The starting design was a nanobody modelled against a bacterial PqqD family protein.

Target sequence: MSTPNEAPSLETAYRPRAELQSTVMEGEAVIVDLKSNLYFTLNATGTLVWETLERGAPLREAVARLQEHFEVTEAQARADVESLAKELLSSGLIHPRAD

Starting nanobody: QVQLQESGGGTVQPGGSLKLSCSAAPELFSRLRLNGWFRQAPGQEREFVAGIISNGLLSYYADSVKGRFTISRDNAMNAVYLQMNSVKAEDTAVYYCAARDPLDRRRDPASAQYWGQGTQVTVSS

The two are predicted to dock like this:
Amino acid sequence: MSTPNEAPSLETAYRPRAELQSTVMEGEAVIVDLKSNLYFTLNATGTLVWETLERGAPLREAVARLQEHFEVTEAQARADVESLAKELLSSGLIHPRAD
Amino acid sequence: QVQLQESGGGTVQPGGSLKLSCSAAPELFSRLRLNGWFRQAPGQEREFVAGIISNGLLSYYADSVKGRFTISRDNAMNAVYLQMNSVKAEDTAVYYCAARDPLDRRRDPASAQYWGQGTQVTVSS
């Protein structure tokens, strides 16, 4: 058995990698990753997800917060959160929270 | 056959601005997980410039263009853009847009990437 594609789980809490430098400017997050030498930006929706991850909350809380703050269906909010989390995982910006 | 089409290249003075466009057939555009820009200067390897995920929530940039270039996505126009500001001589290159099909589970790198033909950007001396 293998899990070659790491799929995000709504029940899992994720954390940003400790070495990242991030700040929020005008409601949009900016993240600097010196390991990859890349500079990331998140729009307002993505920033809300990022802030949820910074608090150590599970991804399903990010879905709920998107529905509270934006006019989106649960299905669209879930798709957005899953897509963003998958990209953040594959870019090495977040990891599952250690327990 | 070319599946992505770049436009907007040309000559620009140092410190100036230029906007590049990348368009794709609607079916390809809506399927792509990641659209990005790469560039290649004469005698150099192709290097990453900027990328954006399909839902637009996350964009990312090489350090060399940080704060100067902005990638954006317009799903209604089936297009991705690269706004180049404060350009420098080292930005002179052929710019390529590129994409990867996130639904291709075969994981063949050659079949998983789509490239345009390139558009030349020249920062005048």

Residues are numbered sequentially along each chain, without an antibody numbering scheme. All structures and binding outcomes here were computed, and none was measured.

The nanobody laid CDR2 and the adjoining framework along a target strand, with binder L57, S59, Y61 and D63 making backbone hydrogen bonds to target N43, T41, Y39 and N37, respectively. Binder I53, L57 and L58 gathered around L84 on a target helix, while R33 in CDR1 formed a salt bridge with target E87, close to the like charge of K86. Each round mutated the template, meaning the best design up to that point.

Round 1 tried L57→N/Y60→F in CDR2, and the variant was predicted to bind far more weakly than the template. Binder L57 had rested against target N43, T45, G46 and L84, and Y60 against F40. The variant could not be placed reliably, so its contacts were unknown. A polar amide may have suited the partly hydrophobic site at 57 poorly, though the loss of the tyrosine hydroxyl was not tested separately.

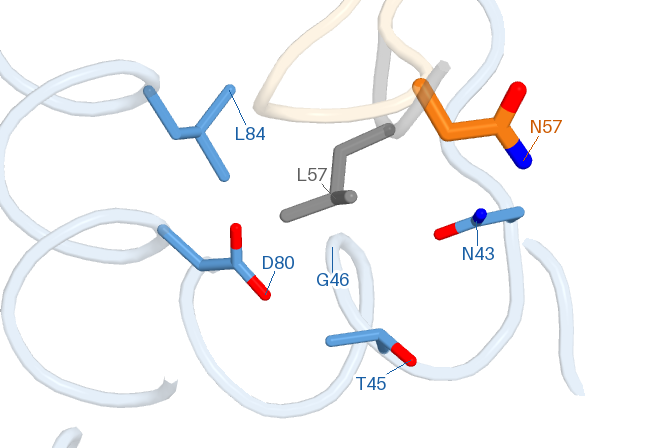
L57→N, overlaid on the earlier pose near target N43, T45, G46 and L84, with the old side chain gray, the new one orange and target residues blue. Dashes in these pictures mark polar contacts in a single prediction; a bond that most other predictions lack is treated as absent in the text.

With N55→Y/L58→N in round 2, the target was expected to find the nanobody a much looser partner. Binder N55 had only grazed target D80 and S83, whereas L58 had filled a hydrophobic patch formed by F40, L42, L84 and L88. Again no dependable pose emerged. Putting asparagine in that patch was a plausible cause, although the bulky tyrosine could also have interfered.

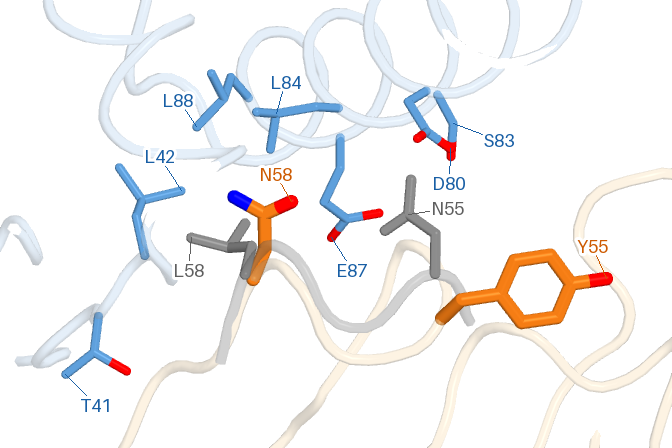
N55→Y/L58→N, overlaid on the earlier pose near target L42, D80, S83, L84 and L88.

In round 3, L57→M/L58→F was computed to be unfavorable. Binder M57 kept the leucine's contacts and reached target D80. F58 stayed in the hydrophobic patch and extended to E87 and L93, but the salt bridge from binder R33 to target E87 disappeared. The larger ring may have disturbed its surroundings despite touching more of the target.

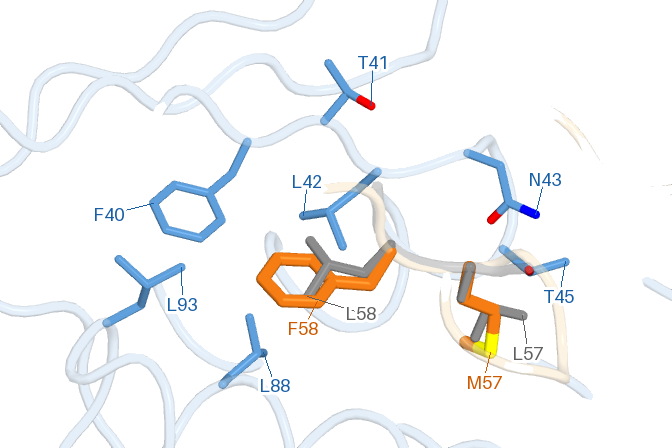
L57→M/L58→F beside target F40, L42, N43, T45, L88 and L93.

Round 4 combined R33→D/L57→V/S59→H and gave far weaker predicted binding. The mutations removed the arginine that paired with target E87, shortened the side chain lying against L84, and put a ring on the residue whose backbone bonded to T41. With the pose uncertain, the loss could not be assigned to any one of them.

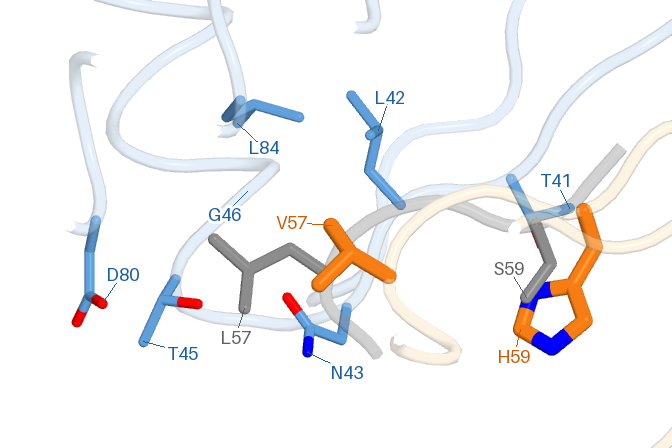
L57→V and S59→H near target T41, L42, N43, T45 and L84.

Round 5 made L57→M alone, which was expected to give the target a tighter partner. Methionine preserved the backbone bond to target N43 and the contacts with T45, G46 and L84, and added D80. Its longer, flexible chain probably fitted this site more fully. The result also pointed to F58 as the liability in round 3. The M57 variant became the template.

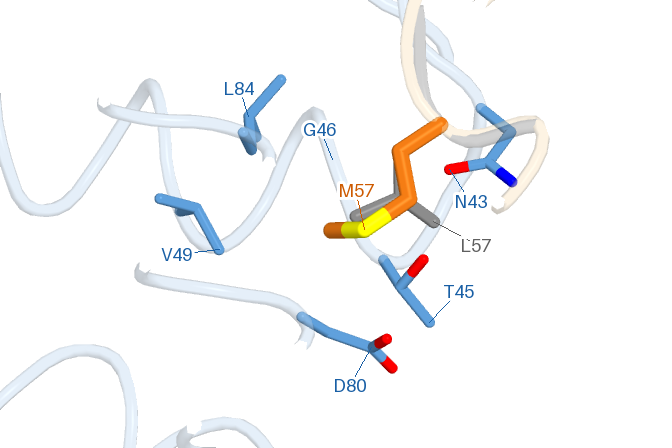
L57→M among target N43, T45, G46, D80 and L84.

The modelled effect of I53→P/S59→G/Y60→V in round 6 was strongly unfavorable. Binder P53 kept target E87 but lost L84, G59 retained the backbone bond to T41, and V60 touched L38 as well as F40. Binder N55 gained a hydrogen bond to target S83, while G56 lost its backbone bond to N43. Reduced cover of L84 may have mattered, and proline and glycine both tend to destabilize strands.

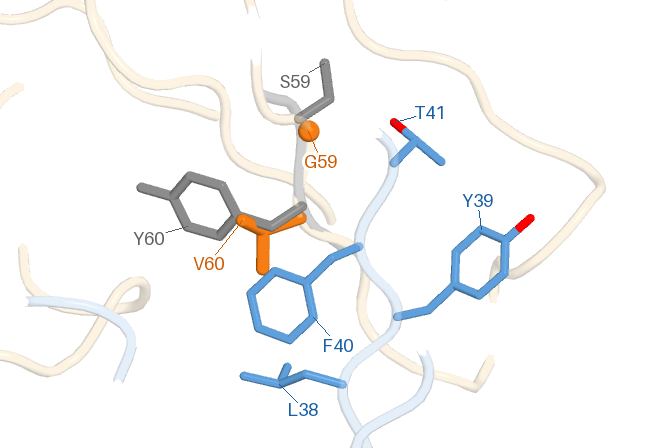
S59→G and Y60→V along target L38, Y39, F40 and T41.

Round 7 tested R106→E in CDR3, and the variant and template were predicted to bind about equally. Neither side chain made lasting contact with the target, which probably explained why reversing the charge mattered so little. The mutation was not kept.

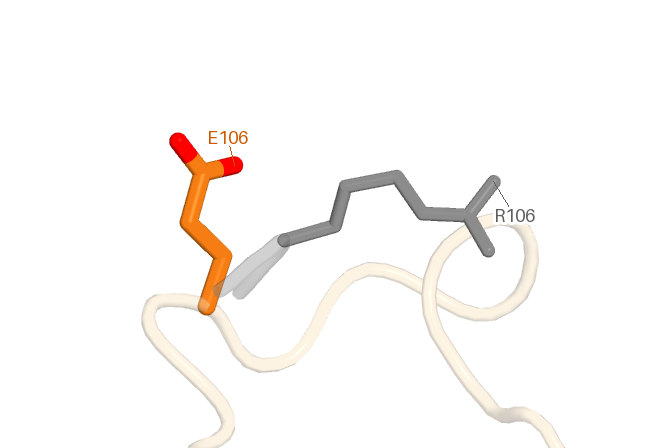
R106→E, with the old binder overlaid on the new pose and no target residue close enough to draw.

Given R33→E/L34→V/S54→A in round 8, the nanobody was expected to be a tighter partner. In CDR1, R33 had paired with target E87 while lying against the positive K86; E33 formed a salt bridge with K86 instead. Binder V34 brushed target E87, A54 made no steady contact, and Y60 gained a hydrogen bond to E87. Turning a like-charge encounter into an attraction was a reasonable explanation, but no variant isolated it. All three mutations entered the template.

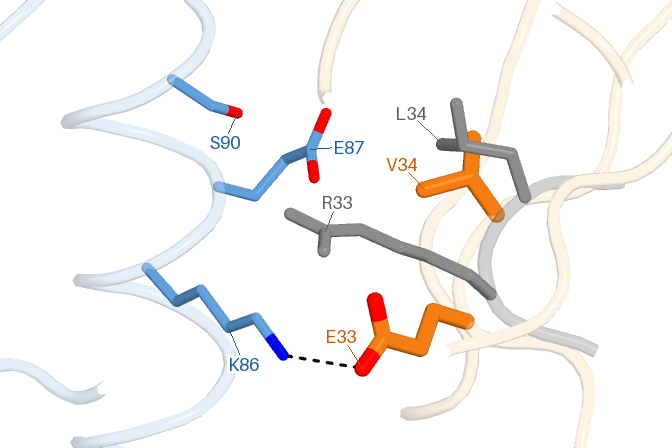
R33→E and L34→V facing target K86, E87 and S90.

Round 9 introduced G56→Y in CDR2, which was computed to be highly unfavorable. Glycine's backbone bond to target N43 gave way to a glancing contact. Binder A54 now met target L84 and E87, but L58 lost both, and E33 lost its salt bridge with K86. Such scattered changes suggested that the loop had shifted, perhaps because it needed glycine's small size or backbone freedom.

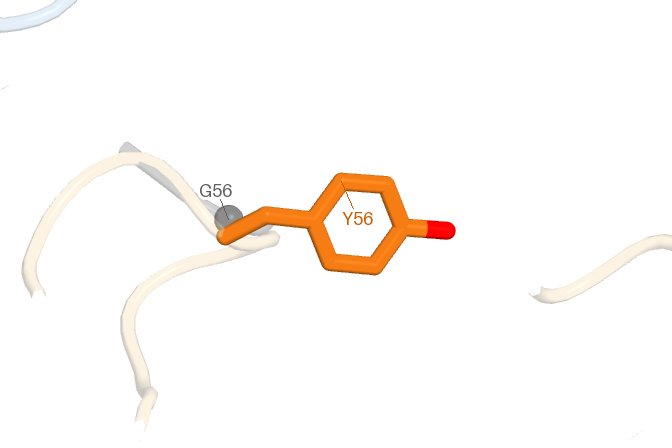
G56→Y, with no target residue near enough to be shown.

In round 10, S59→W/D108→G was predicted to bind more tightly than the template. Binder W59 kept the backbone bond to target T41 and spread its indole over T41, L42 and N43, a surface where serine had offered only that bond. G108 in CDR3 lightly touched target S90. Binder D63 gained a hydrogen bond and packing with target Y39, and P102 met K86, although G56 lost its bond to N43 and Y61 its packing against Y39. Both mutations were carried forward.

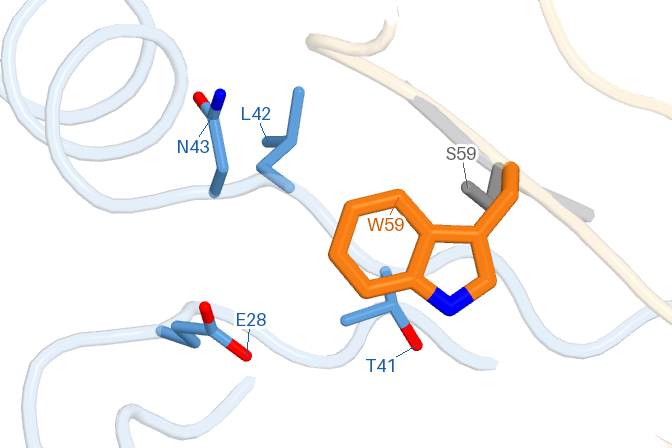
S59→W beside target E28, T41, L42 and N43.

The reversion W59→S in round 11 was expected to leave the target with a looser partner. The backbone bond to target T41 survived, but the ring's packing vanished, along with the D63 contacts to target Y39 and the P102 contact to K86. Binder Y61 settled back against Y39. Because G108 remained, this comparison showed that tryptophan itself contributed to the predicted binding.

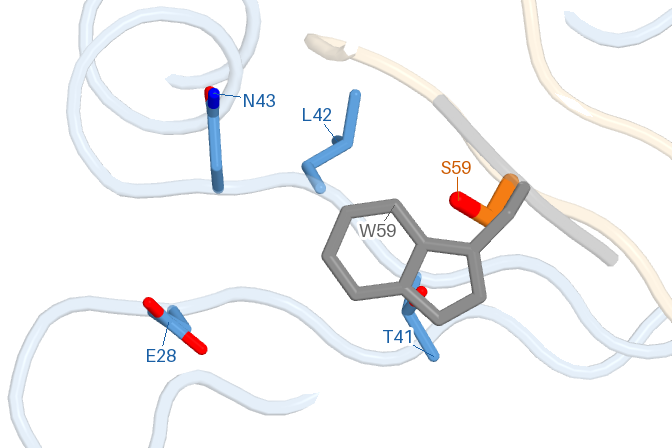
W59→S beside target E28, T41, L42 and N43.

Round 12 paired W59→S/R105→K, and the computed effect was unfavorable. The losses of round 11 recurred, even though binder G56 regained its bond to target N43. In CDR3, R105 had leaned on target P4, whereas lysine found no steady partner. Removing tryptophan could have accounted for the outcome, leaving the role of lysine unclear.

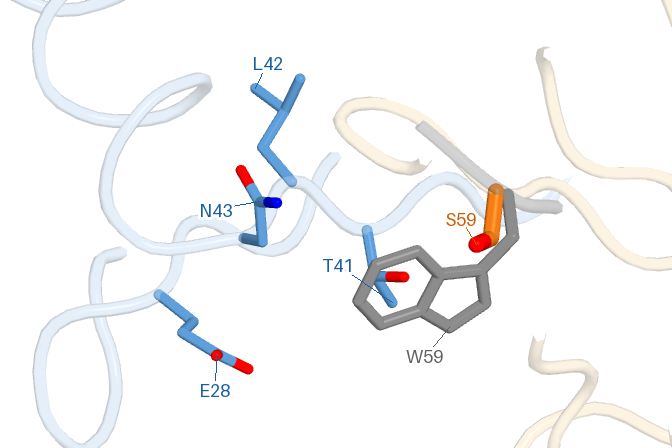
The W59→S mutation of round 12, near target T41, L42 and N43.

Round 13 used W59→S/R105→K/S111→A, with weaker predicted binding than the template. Binder K105 only skimmed target N5, and position 111 in CDR3 stayed out of steady contact. The tryptophan's packing was again missing, and binder E33 came close to the like charge of target E87. The CDR3 mutations evidently did not make up for losing the ring.

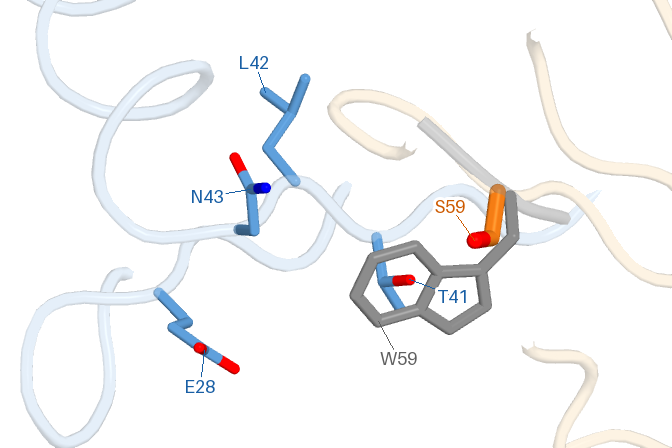
The W59→S mutation of round 13, near target T41, L42 and N43.

With A110→L in round 14, the nanobody was modelled as a looser partner. Neither residue at this CDR3 position engaged the target steadily, but binder P102 lost contact with target K86. The larger side chain may have shifted the loop, although the contacts offered little explanation.

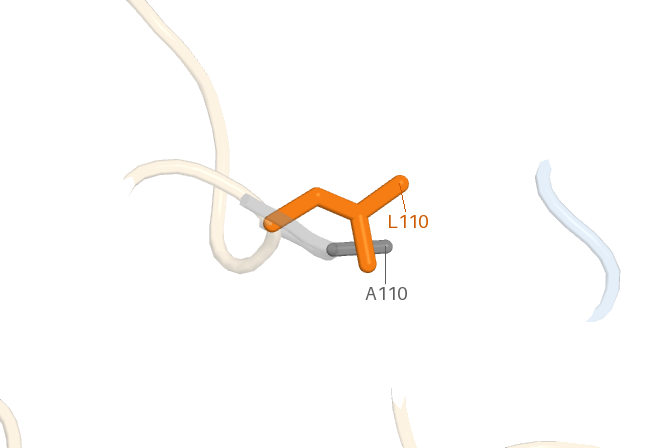
A110→L, with no target residue close enough to draw.

Round 15 revisited R106→E on the current template and had essentially no predicted effect. As before, neither arginine nor glutamate held a target contact, and R106 was retained.

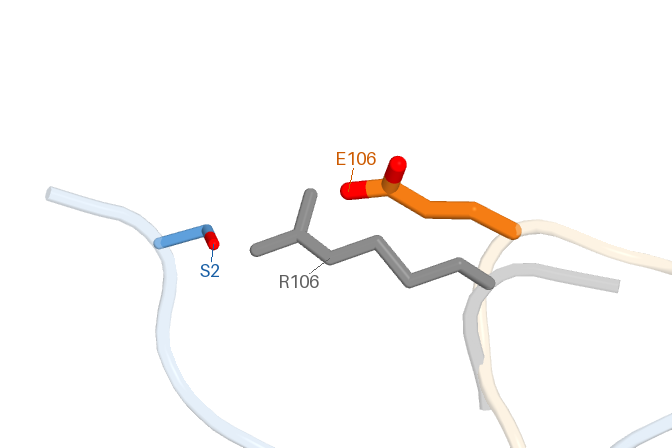
R106→E with target S2.

Round 16 tried M57→F/W59→A/P102→D, and the variant was predicted to bind more weakly. Binder F57 kept its backbone bond to target N43 but no longer packed against it, A59 offered only the backbone bond to T41, and D102 lost proline's contact with K86. The E33 salt bridge to K86 also broke. New hydrogen bonds from binder N55 to target D80 and G56 to N43, and packing of Y60 against E87, apparently did not compensate. The result fitted the earlier cost of removing W59, without isolating the other mutations.

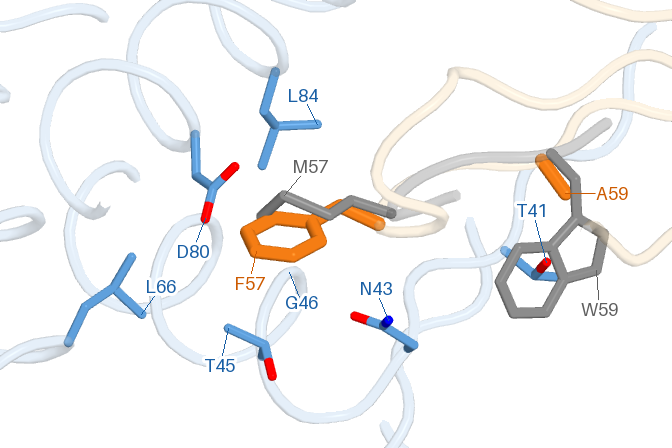
M57→F and W59→A near target T41, N43, T45, G46, D80 and L84.

The best design overall came from round 10 and carried R33→E/L34→V/S54→A/L57→M/S59→W/D108→G. It had a confidently modelled interface and was predicted to bind far better than the start.

Final nanobody: QVQLQESGGGTVQPGGSLKLSCSAAPELFSRLEVNGWFRQAPGQEREFVAGIIANGMLWYYADSVKGRFTISRDNAMNAVYLQMNSVKAEDTAVYYCAARDPLDRRRGPASAQYWGQGTQVTVSS

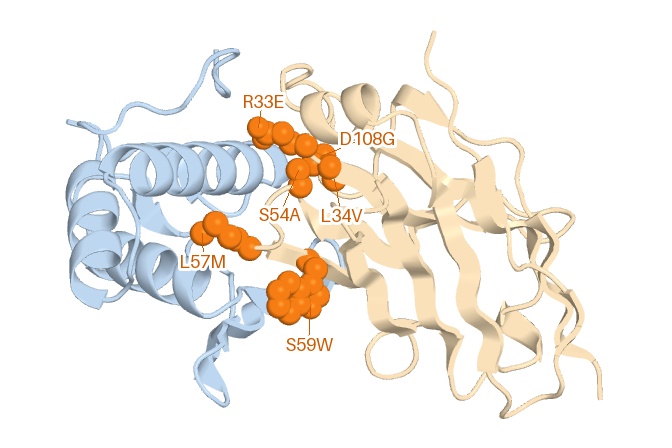
The final complex, with the target pale blue, the binder pale orange and the side chains that differ from the start as orange spheres.

For this target, the predictions favored backbone pairing from binder 57, 59, 61 and 63 to target N43, T41, Y39 and N37, reinforced by well-fitted side chains. They preferred flexible, hydrophobic methionine at 57, leucine at 58 against target F40, L42 and L84, and a broad tryptophan ring at 59. Binder I53 covered target L84, Y60 lay against F40, and glycine was preferable to tyrosine at 56. On the helix, the best design matched charges, pairing binder E33 with target K86 and the unmutated R100 with E87, while P102 also rested against K86.

The predictions argued against bulk at 56 or 110, phenylalanine at 58 and a small residue at 59. Asparagine at 57 or 58, valine at 57 and proline at 53 also looked risky, although they were tested only in combinations. Reversing the charge at 106, outside the steady contacts, offered no predicted gain.